Client: The target is an AAA family ATPase from Alphaproteobacteria.

Target sequence: MPEPVRVVITGAPGAGKSALLTELARRGYATVPEAARVILQQAGGMALRERKPQGFAHAMLEADLASHVAAKYSPTIFDRGFADIVGFLRLEGCQVGDEIIRAAKSSRYSGPIFRAPPWRDIYTRDDQRIQSWDEAVASDAAVCAAWREYGYELVDLPLTDIAGRADFLLTMAGG

Starting minibinder: SEEEIEKKLDEIEEKLKKVAKEIRANGGSITSSSADKLKAILDEFSKSFGFDKRLVPGVIAFYLYDDGIDREEVLKHL

Predicted complex (target, then binder):
């Protein structure tokens, strides 16, 4: 069996990434949830993130490694990936561990890396005091820099409706 | 509750600090006794917070790293 085509969506928080992944799943495509969200659903997840961001990042690494190995459909669409963990740690002011660097270098995503650009028109204000627009822009810049550092080119998602974004992604990933 | 979560984490962190002291007293080498204690803490963490136990070894390794214990050595035993 040939290796599956692994596609990633990265970019800014609040830029419509969740809605796009939901639409792709509705269309029957294999999707992998964001490792951070999976961990934060657990009772101690937020406390762990606050107390030990490097430990939190390692848990994200283990979840993403497992998902990377488990992927079997082309495309399999990941909600963020290894380089996003690097971006997270840099935003936290933390050293990036060798195990994360090794994963980012050796466990590759063969499909396109899509960027959901910062999109002011749809940026939510549900938690404005924690997620300012400037912080969303900075977060986007950090993850994009990390993805490029590991040799990936980013493909910007169009600023269109959900169906149009899904059509674009599938065209670029499927050929 | 949030208070119960914080208390449980404090308890686990204290246990990890004690095991770290044992490992440092043994020159950084992990004995079978220390490894058994780490595995018990791993199980406690997973059960207390509902974490998939495959995710917990790295968390423990970083707690111990902050106490001067080599991460690779810890992961070999977990």
């Amino acid at each position: 069996m040939p290796e599956p085509v692994r596609v990633v969506i990265t970019g800014a928080p609040g830029a419509g990434k969740s809605a796009l992944l939901t639409e792709l799943a509705r269309r029957g495509y294999a999707t992998v949830p964001e490792a951070a969200r999976v961990i934060l659903q657990q009772a101690g997840g937020m406390a762990l993130r606050e107390r030990k961001p490097q430990g939190f990042a390692h848990a994200m690494l283990e979840a993403d490694l497992a998902s990377h190995v488990a992927a079997k459909y082309s495309p399999t669409i990941f909600d963020r990936g290894f380089a996003d963990i690097v971006g997270f740690l840099r935003l936290e002011g933390c050293q990036v561990g060798d195990e994360i660097i090794r994963a980012a270098k050796s466990s590759r995503y063969s499909g396109p890396i899509f960027r959901a650009p910062p999109w002011r028109d749809i940026y939510t204000r549900d938690d404005q005091r924690i997620q300012s627009w400037d912080e969303a822009v900075a977060s986007d810049a950090a993850v994009c820099a990390a993805w490029r550092e590991y040799g990936y080119e980013l493909v910007d998602l169009p600023l269109t409706d959900i169906a149009g974004r899904a059509d674009f992604l599938l065209t670029m990933a499927g050929g | 509750s949030e208070e119960e979560i914080e208390k449980k984490l404090d308890e686990i962190e204290e246990k990890l600090k004690k095991v770290a002291k044992e490992i440092r007293a043994n020159g950084g080498s992990i004995t079978s006794s220390s490894a058994d204690k780490l595995k018990a803490i791993l199980d406690e963490f997973s059960k207390s917070f509902g974490f998939d136990k495959r995710l917990v070894p790295g968390v423990i390794a970083f707690y111990l790293y902050d106490d001067g214990i080599d991460r690779e050595e810890v992961l070999k035993h977990l």

Consultant: All structures and binding effects here are computed predictions rather than laboratory measurements.

Client: What does changing the binder's leucine 55 to histidine do?

Consultant: It is predicted to diminish binding. Leu55, in the third helix, rests against the target's Glu62 and Ala63, whereas the histidine variant has no reliable binding pose. A polar ring may fit this spot poorly. The starting design remains the baseline.

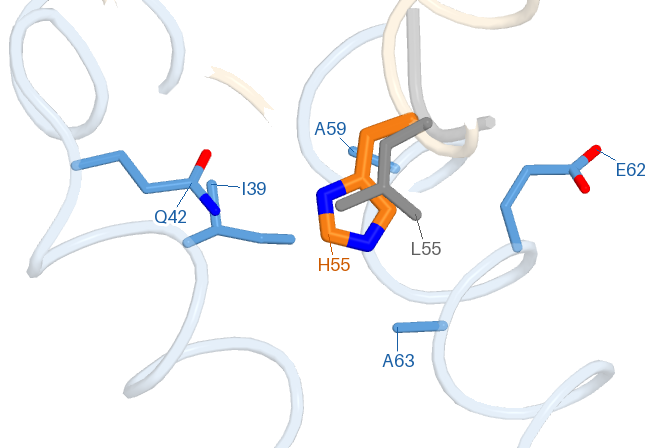
Leucine 55 to histidine near the target's Glu62 and Ala63, with the old side chain gray, the new one orange and target residues blue. These views use one predicted model apiece and draw its polar contacts as dashes; a bond that most other predictions lack is treated as absent in the text.

Client: What about phenylalanine 49 to leucine with leucine 55 to isoleucine?

Consultant: This variant is expected to be a stronger binder and becomes the baseline. In the second helix, Phe49 lay against the target's Ala43 and Gly44; Leu49 still touches Gly44 and forms backbone-to-backbone hydrogen bonds with both. Ile55 shifts onto the target's Ala59, and the binder's Asp52 gains a backbone hydrogen bond to Gln42. A smaller residue 49 may let the backbones approach, though either substitution could be responsible.

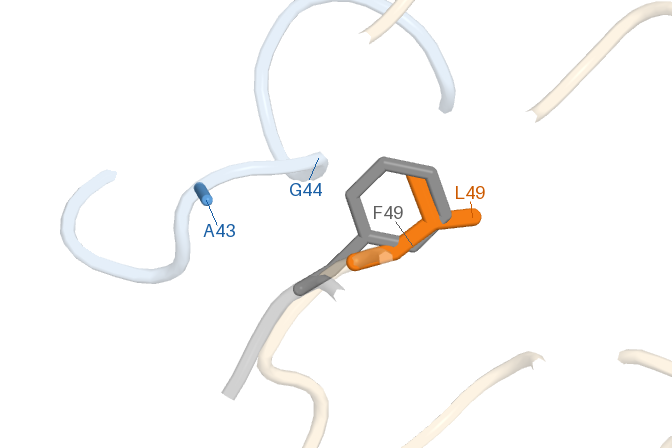
Phenylalanine 49 to leucine beside the target's Ala43 and Gly44.

Client: And glutamate 6 to arginine with glycine 58 to leucine?

Consultant: Together they are predicted to diminish binding sharply. Glu6, in the first helix, forms a salt bridge and a backbone hydrogen bond with the target's Arg51, which Arg6 only grazes. Leu58 reaches the target's Glu62, while the binder's Leu49 loses its packing against Gly44. Putting a positive charge beside Arg51 is a plausible cause, but the two effects aren't separated.

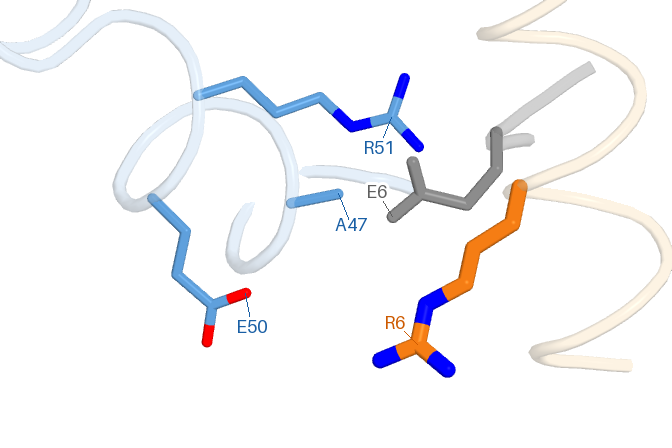
Glutamate 6 to arginine near the target's Glu50 and Arg51.

Client: How does glutamate 6 to aspartate fare alongside leucine 49 to phenylalanine?

Consultant: A much weaker binder is expected, with no dependable pose. Aspartate keeps the charge but may be too short for the target's Arg51, and phenylalanine may disturb the backbone pairing with Ala43 and Gly44. Neither can be blamed alone.

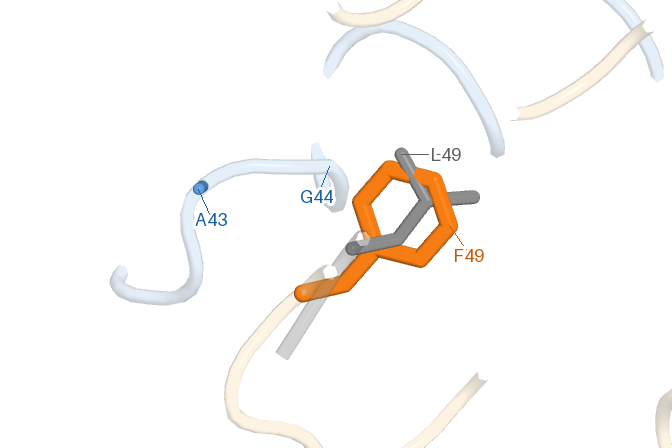
Leucine 49 to phenylalanine by the target's Ala43 and Gly44.

Client: What happens with leucine 9 to tyrosine?

Consultant: The substitution is predicted to boost binding, and it joins the baseline. From the first helix, Leu9 touched the target's Ala47 and Arg51. Tyr9 keeps both, adds Gly44 and Leu48, and hydrogen-bonds to the Gly44 backbone. Its broad ring and hydroxyl tip seem well matched to a nonpolar patch with exposed backbone at its edge.

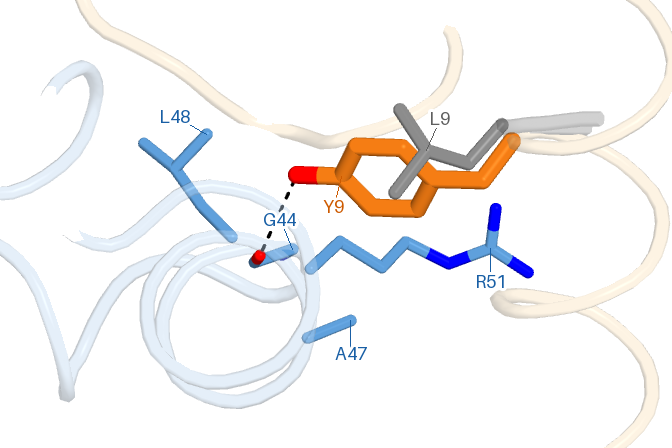
Leucine 9 to tyrosine among the target's Gly44, Ala47, Leu48 and Arg51.

Client: And returning isoleucine 55 to leucine?

Consultant: Predicted binding is essentially unchanged, so the baseline keeps isoleucine. Ile55 sits against the target's Ala59 and Glu62, while Leu55 only brushes those and Ile39, Gln42 and Ala63. The binder's Glu6 also loses its backbone hydrogen bond to Arg51. Either isomer seems acceptable in this setting.

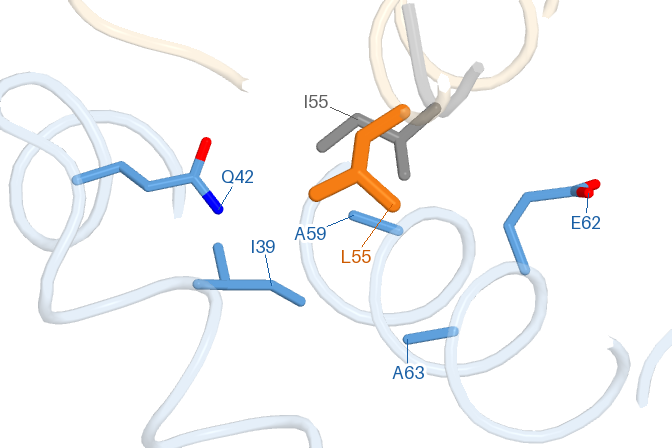
Isoleucine 55 to leucine near the target's Ile39, Gln42, Ala59 and Glu62.

Client: What does glutamate 6 to leucine do?

Consultant: It is predicted to diminish binding greatly. The salt bridge and hydrogen bond with the target's Arg51 vanish, and Leu6 hardly reaches Ala47 or Arg51. As the only substitution, it suggests that pairing with Arg51 far outweighs any repulsion between Glu6 and the target's nearby Glu50.

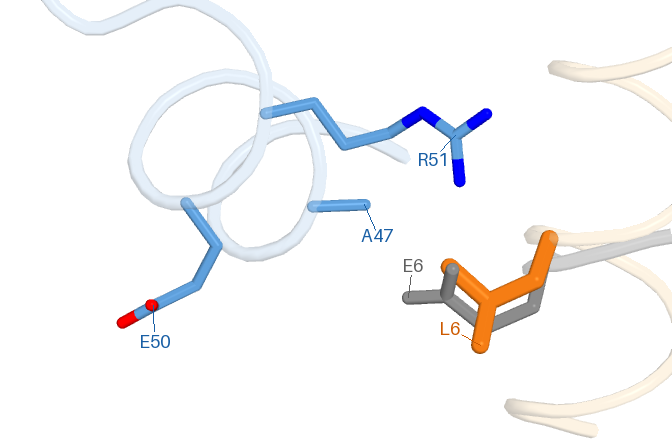
Glutamate 6 to leucine beside the target's Ala47, Glu50 and Arg51.

Client: And glutamate 6 to isoleucine?

Consultant: This variant is expected to be a far weaker binder, and no convincing pose emerges. Like leucine, isoleucine has no charge to offer the target's Arg51, which probably explains the loss.

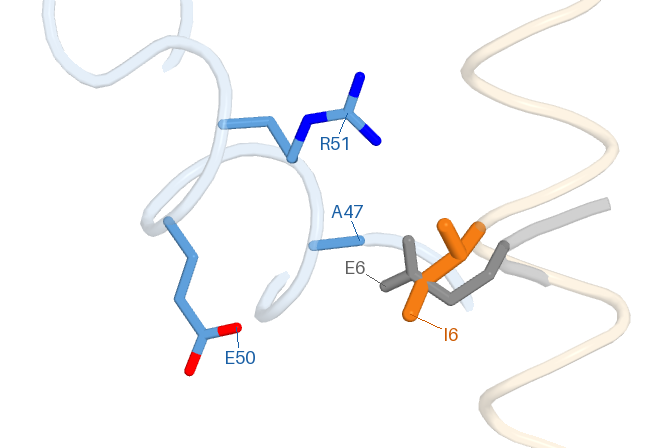
Glutamate 6 to isoleucine near the target's Glu50 and Arg51.

Client: How about tyrosine 9 to histidine?

Consultant: The prediction is for a weaker binder. His9 still lies against the target's Ala47, Leu48 and Arg51, but loses both the packing and the hydrogen bond at Gly44. A ring alone appears insufficient without tyrosine's reach.

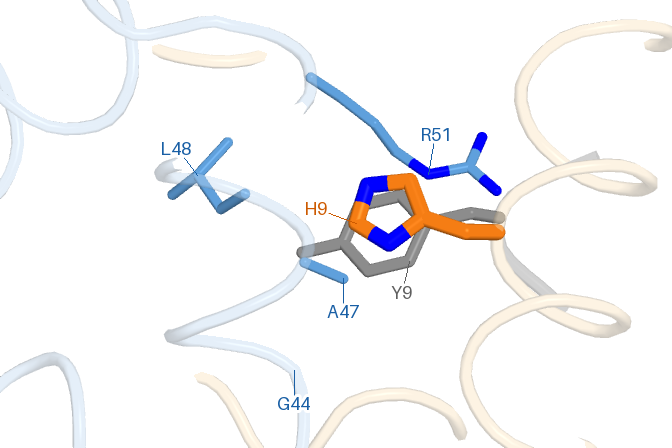
Tyrosine 9 to histidine among the target's Gly44, Ala47, Leu48 and Arg51.

Client: What comes of glutamate 6 to glycine with glutamate 13 to asparagine?

Consultant: The pair is predicted to diminish binding markedly. Both glutamates formed salt bridges from the first helix to the target's Arg51. Gly6 scarcely meets it, and Asn13 makes no lasting contact. Losing two acidic partners is the likely cause, and glycine may also loosen the helix, but each substitution's share is unknown.

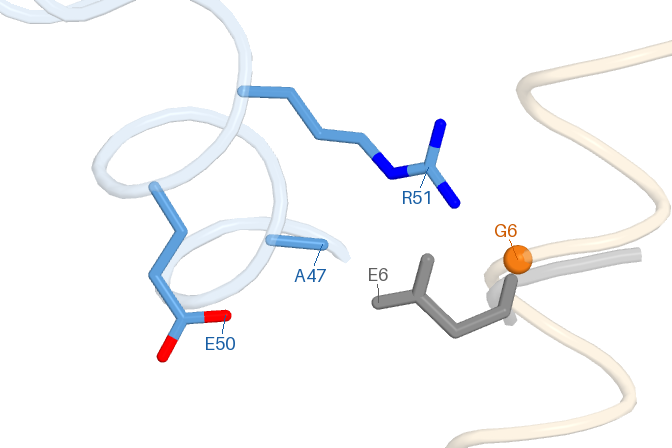
Glutamate 6 to glycine near the target's Glu50 and Arg51.

Client: And aspartate 52 to glutamate with phenylalanine 62 to glutamate?

Consultant: That combination is predicted to boost binding, and both enter the baseline. In the third helix, the binder's Glu62 keeps phenylalanine's contacts with the target's Gln54 and His58, adds Gly55 and hydrogen-bonds to His58. The binder's Val59 also reaches Gly55. Meanwhile, loop residue 52 loses its backbone hydrogen bond to the target's Gln42, and the binder's Arg71 loses its salt bridge with Glu99. A polar partner for His58 may drive the gain, though neither substitution appears alone.

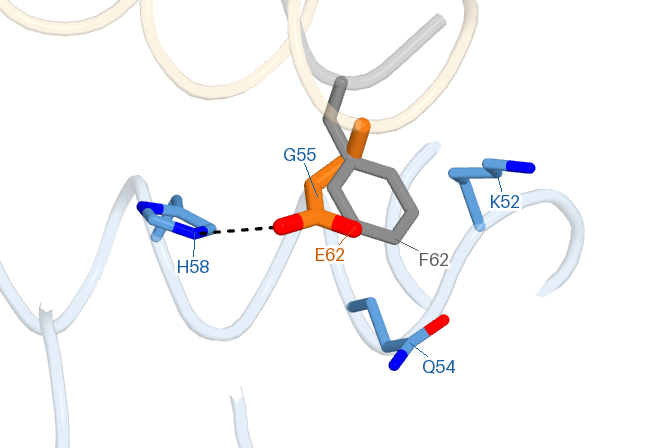
Phenylalanine 62 to glutamate beside the target's Gln54, Gly55 and His58.

Client: What does isoleucine 55 to leucine do on this baseline?

Consultant: Here it is expected to give a stronger binder, and it is carried forward. Leu55 trades the target's Ala59 for Ile39 and Gln42 while keeping its contact with the target's Glu62. The binder's Glu52 gains a backbone hydrogen bond to Gln42, although Glu6 loses its own to Arg51 and Leu49 packs less against Gly44. This substitution was neutral earlier, so the changes at 52 and 62 may let leucine settle differently.

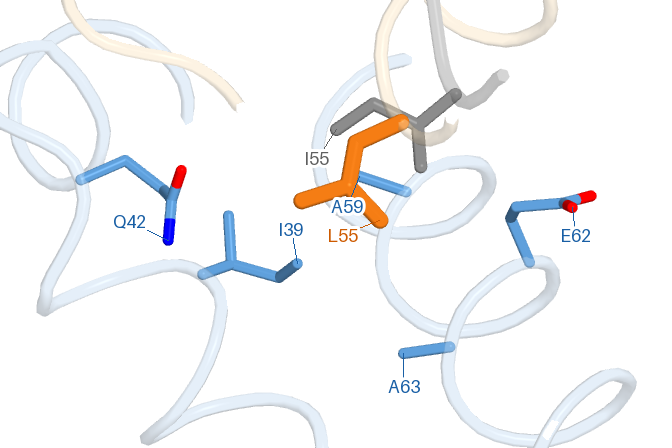
Isoleucine 55 to leucine near the target's Ile39, Gln42, Ala59 and Glu62.

Client: What about tyrosine 9 to aspartate with glycine 58 to isoleucine?

Consultant: A much weaker binder is predicted, without a trustworthy pose. Aspartate removes the ring that covered the target's Gly44, Ala47, Leu48 and Arg51, and puts a charge by a largely nonpolar patch. Isoleucine adds bulk where glycine only skimmed the target's His58. Either could contribute.

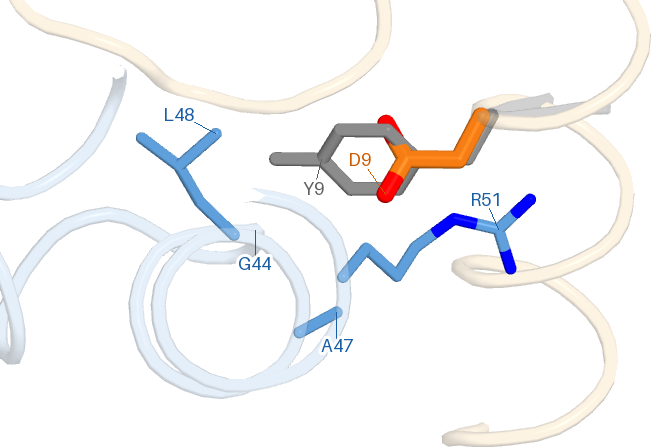
Tyrosine 9 to aspartate near the target's Gly44, Ala47, Leu48 and Arg51, with the variant overlaid on the earlier design's pose.

Client: And tyrosine 63 to glutamine?

Consultant: This is predicted to diminish binding substantially. Tyr63, in the third helix, leans on the target's Lys52, which Gln63 only just reaches. A new contact between the binder's Leu55 and the target's Ala63 doesn't compensate. The flat ring probably gives lysine's long carbon chain a surface that glutamine cannot.

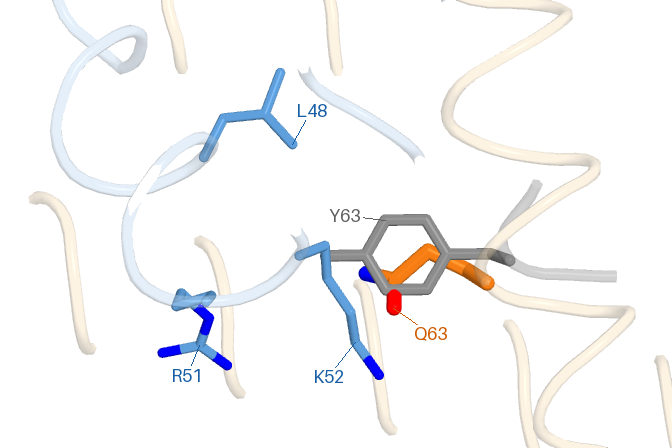
Tyrosine 63 to glutamine beside the target's Leu48, Arg51 and Lys52.

Client: How does the binder's glutamate 62 to aspartate fare?

Consultant: Expected binding stays about level, and the baseline keeps glutamate. Asp62 gives up the target's His58 but forms a salt bridge with Lys52 and a hydrogen bond to the Gly55 backbone. The binder's Arg71 takes over at His58, while Val59 leaves Gly55. The gains and losses appear to cancel.

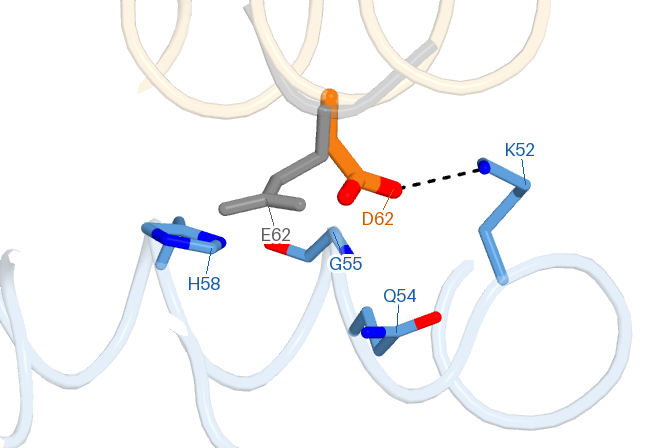
Glutamate 62 to aspartate among the target's Lys52, Gln54, Gly55 and His58.

Client: And tyrosine 9 to leucine with leucine 49 to phenylalanine?

Consultant: The result is expected to be a far weaker binder. Leu9 keeps the target's Ala47 and Arg51 but loses Leu48 and Gly44, hydrogen bond included. Phe49 rests on Gly44 and shifts its backbone hydrogen bond from there to Ala43. The binder's Glu52 and Leu55 both let go of the target's Gln42. Tyrosine's earlier advantage suggests its removal matters, though phenylalanine may add to the loss.

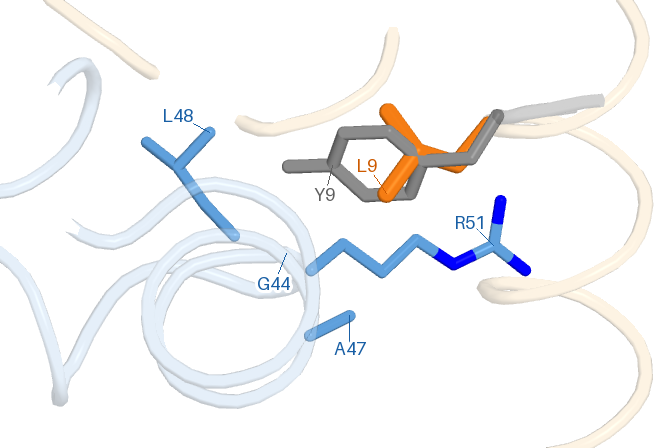
Tyrosine 9 to leucine by the target's Gly44, Ala47, Leu48 and Arg51.

Client: Which design comes out best overall?

Consultant: The current baseline, which is expected to be a far stronger binder than the start and has a confidently modelled interface. It carries leucine 9 to tyrosine, phenylalanine 49 to leucine, aspartate 52 to glutamate and phenylalanine 62 to glutamate, with leucine restored at 55.

Final sequence: SEEEIEKKYDEIEEKLKKVAKEIRANGGSITSSSADKLKAILDEFSKSLGFEKRLVPGVIAEYLYDDGIDREEVLKHL

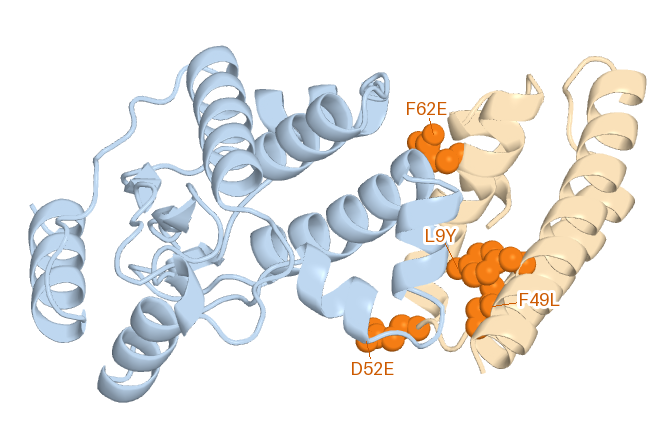
The final complex, with the target pale blue, the binder pale orange and side chains that differ from the start as orange spheres.

Client: So what does this target want from a binder?

Consultant: The predictions favor acidic partners for the target's Arg51, supplied by the binder's Glu6, Asp10 and Glu13, with the clearest evidence for Glu6. They favor tyrosine at binder position 9, to cover the target's Ala47 and Leu48 and bond to Gly44, and at 63, against the target's Lys52, which also pairs with the binder's Asp66.

Binder position 55 suits an aliphatic side chain, with leucine ahead in the final setting. Position 62 accepts either acid near the target's His58 and Lys52. Leucine at 49 accompanies backbone pairing with the target's Gly44, though its own effect is never isolated.

The predictions argue against removing the negative charge at binder position 6, shortening residue 9, or placing histidine at 55 or glutamine at 63. Bulk at 58 is suspect, but it appears only alongside other substitutions.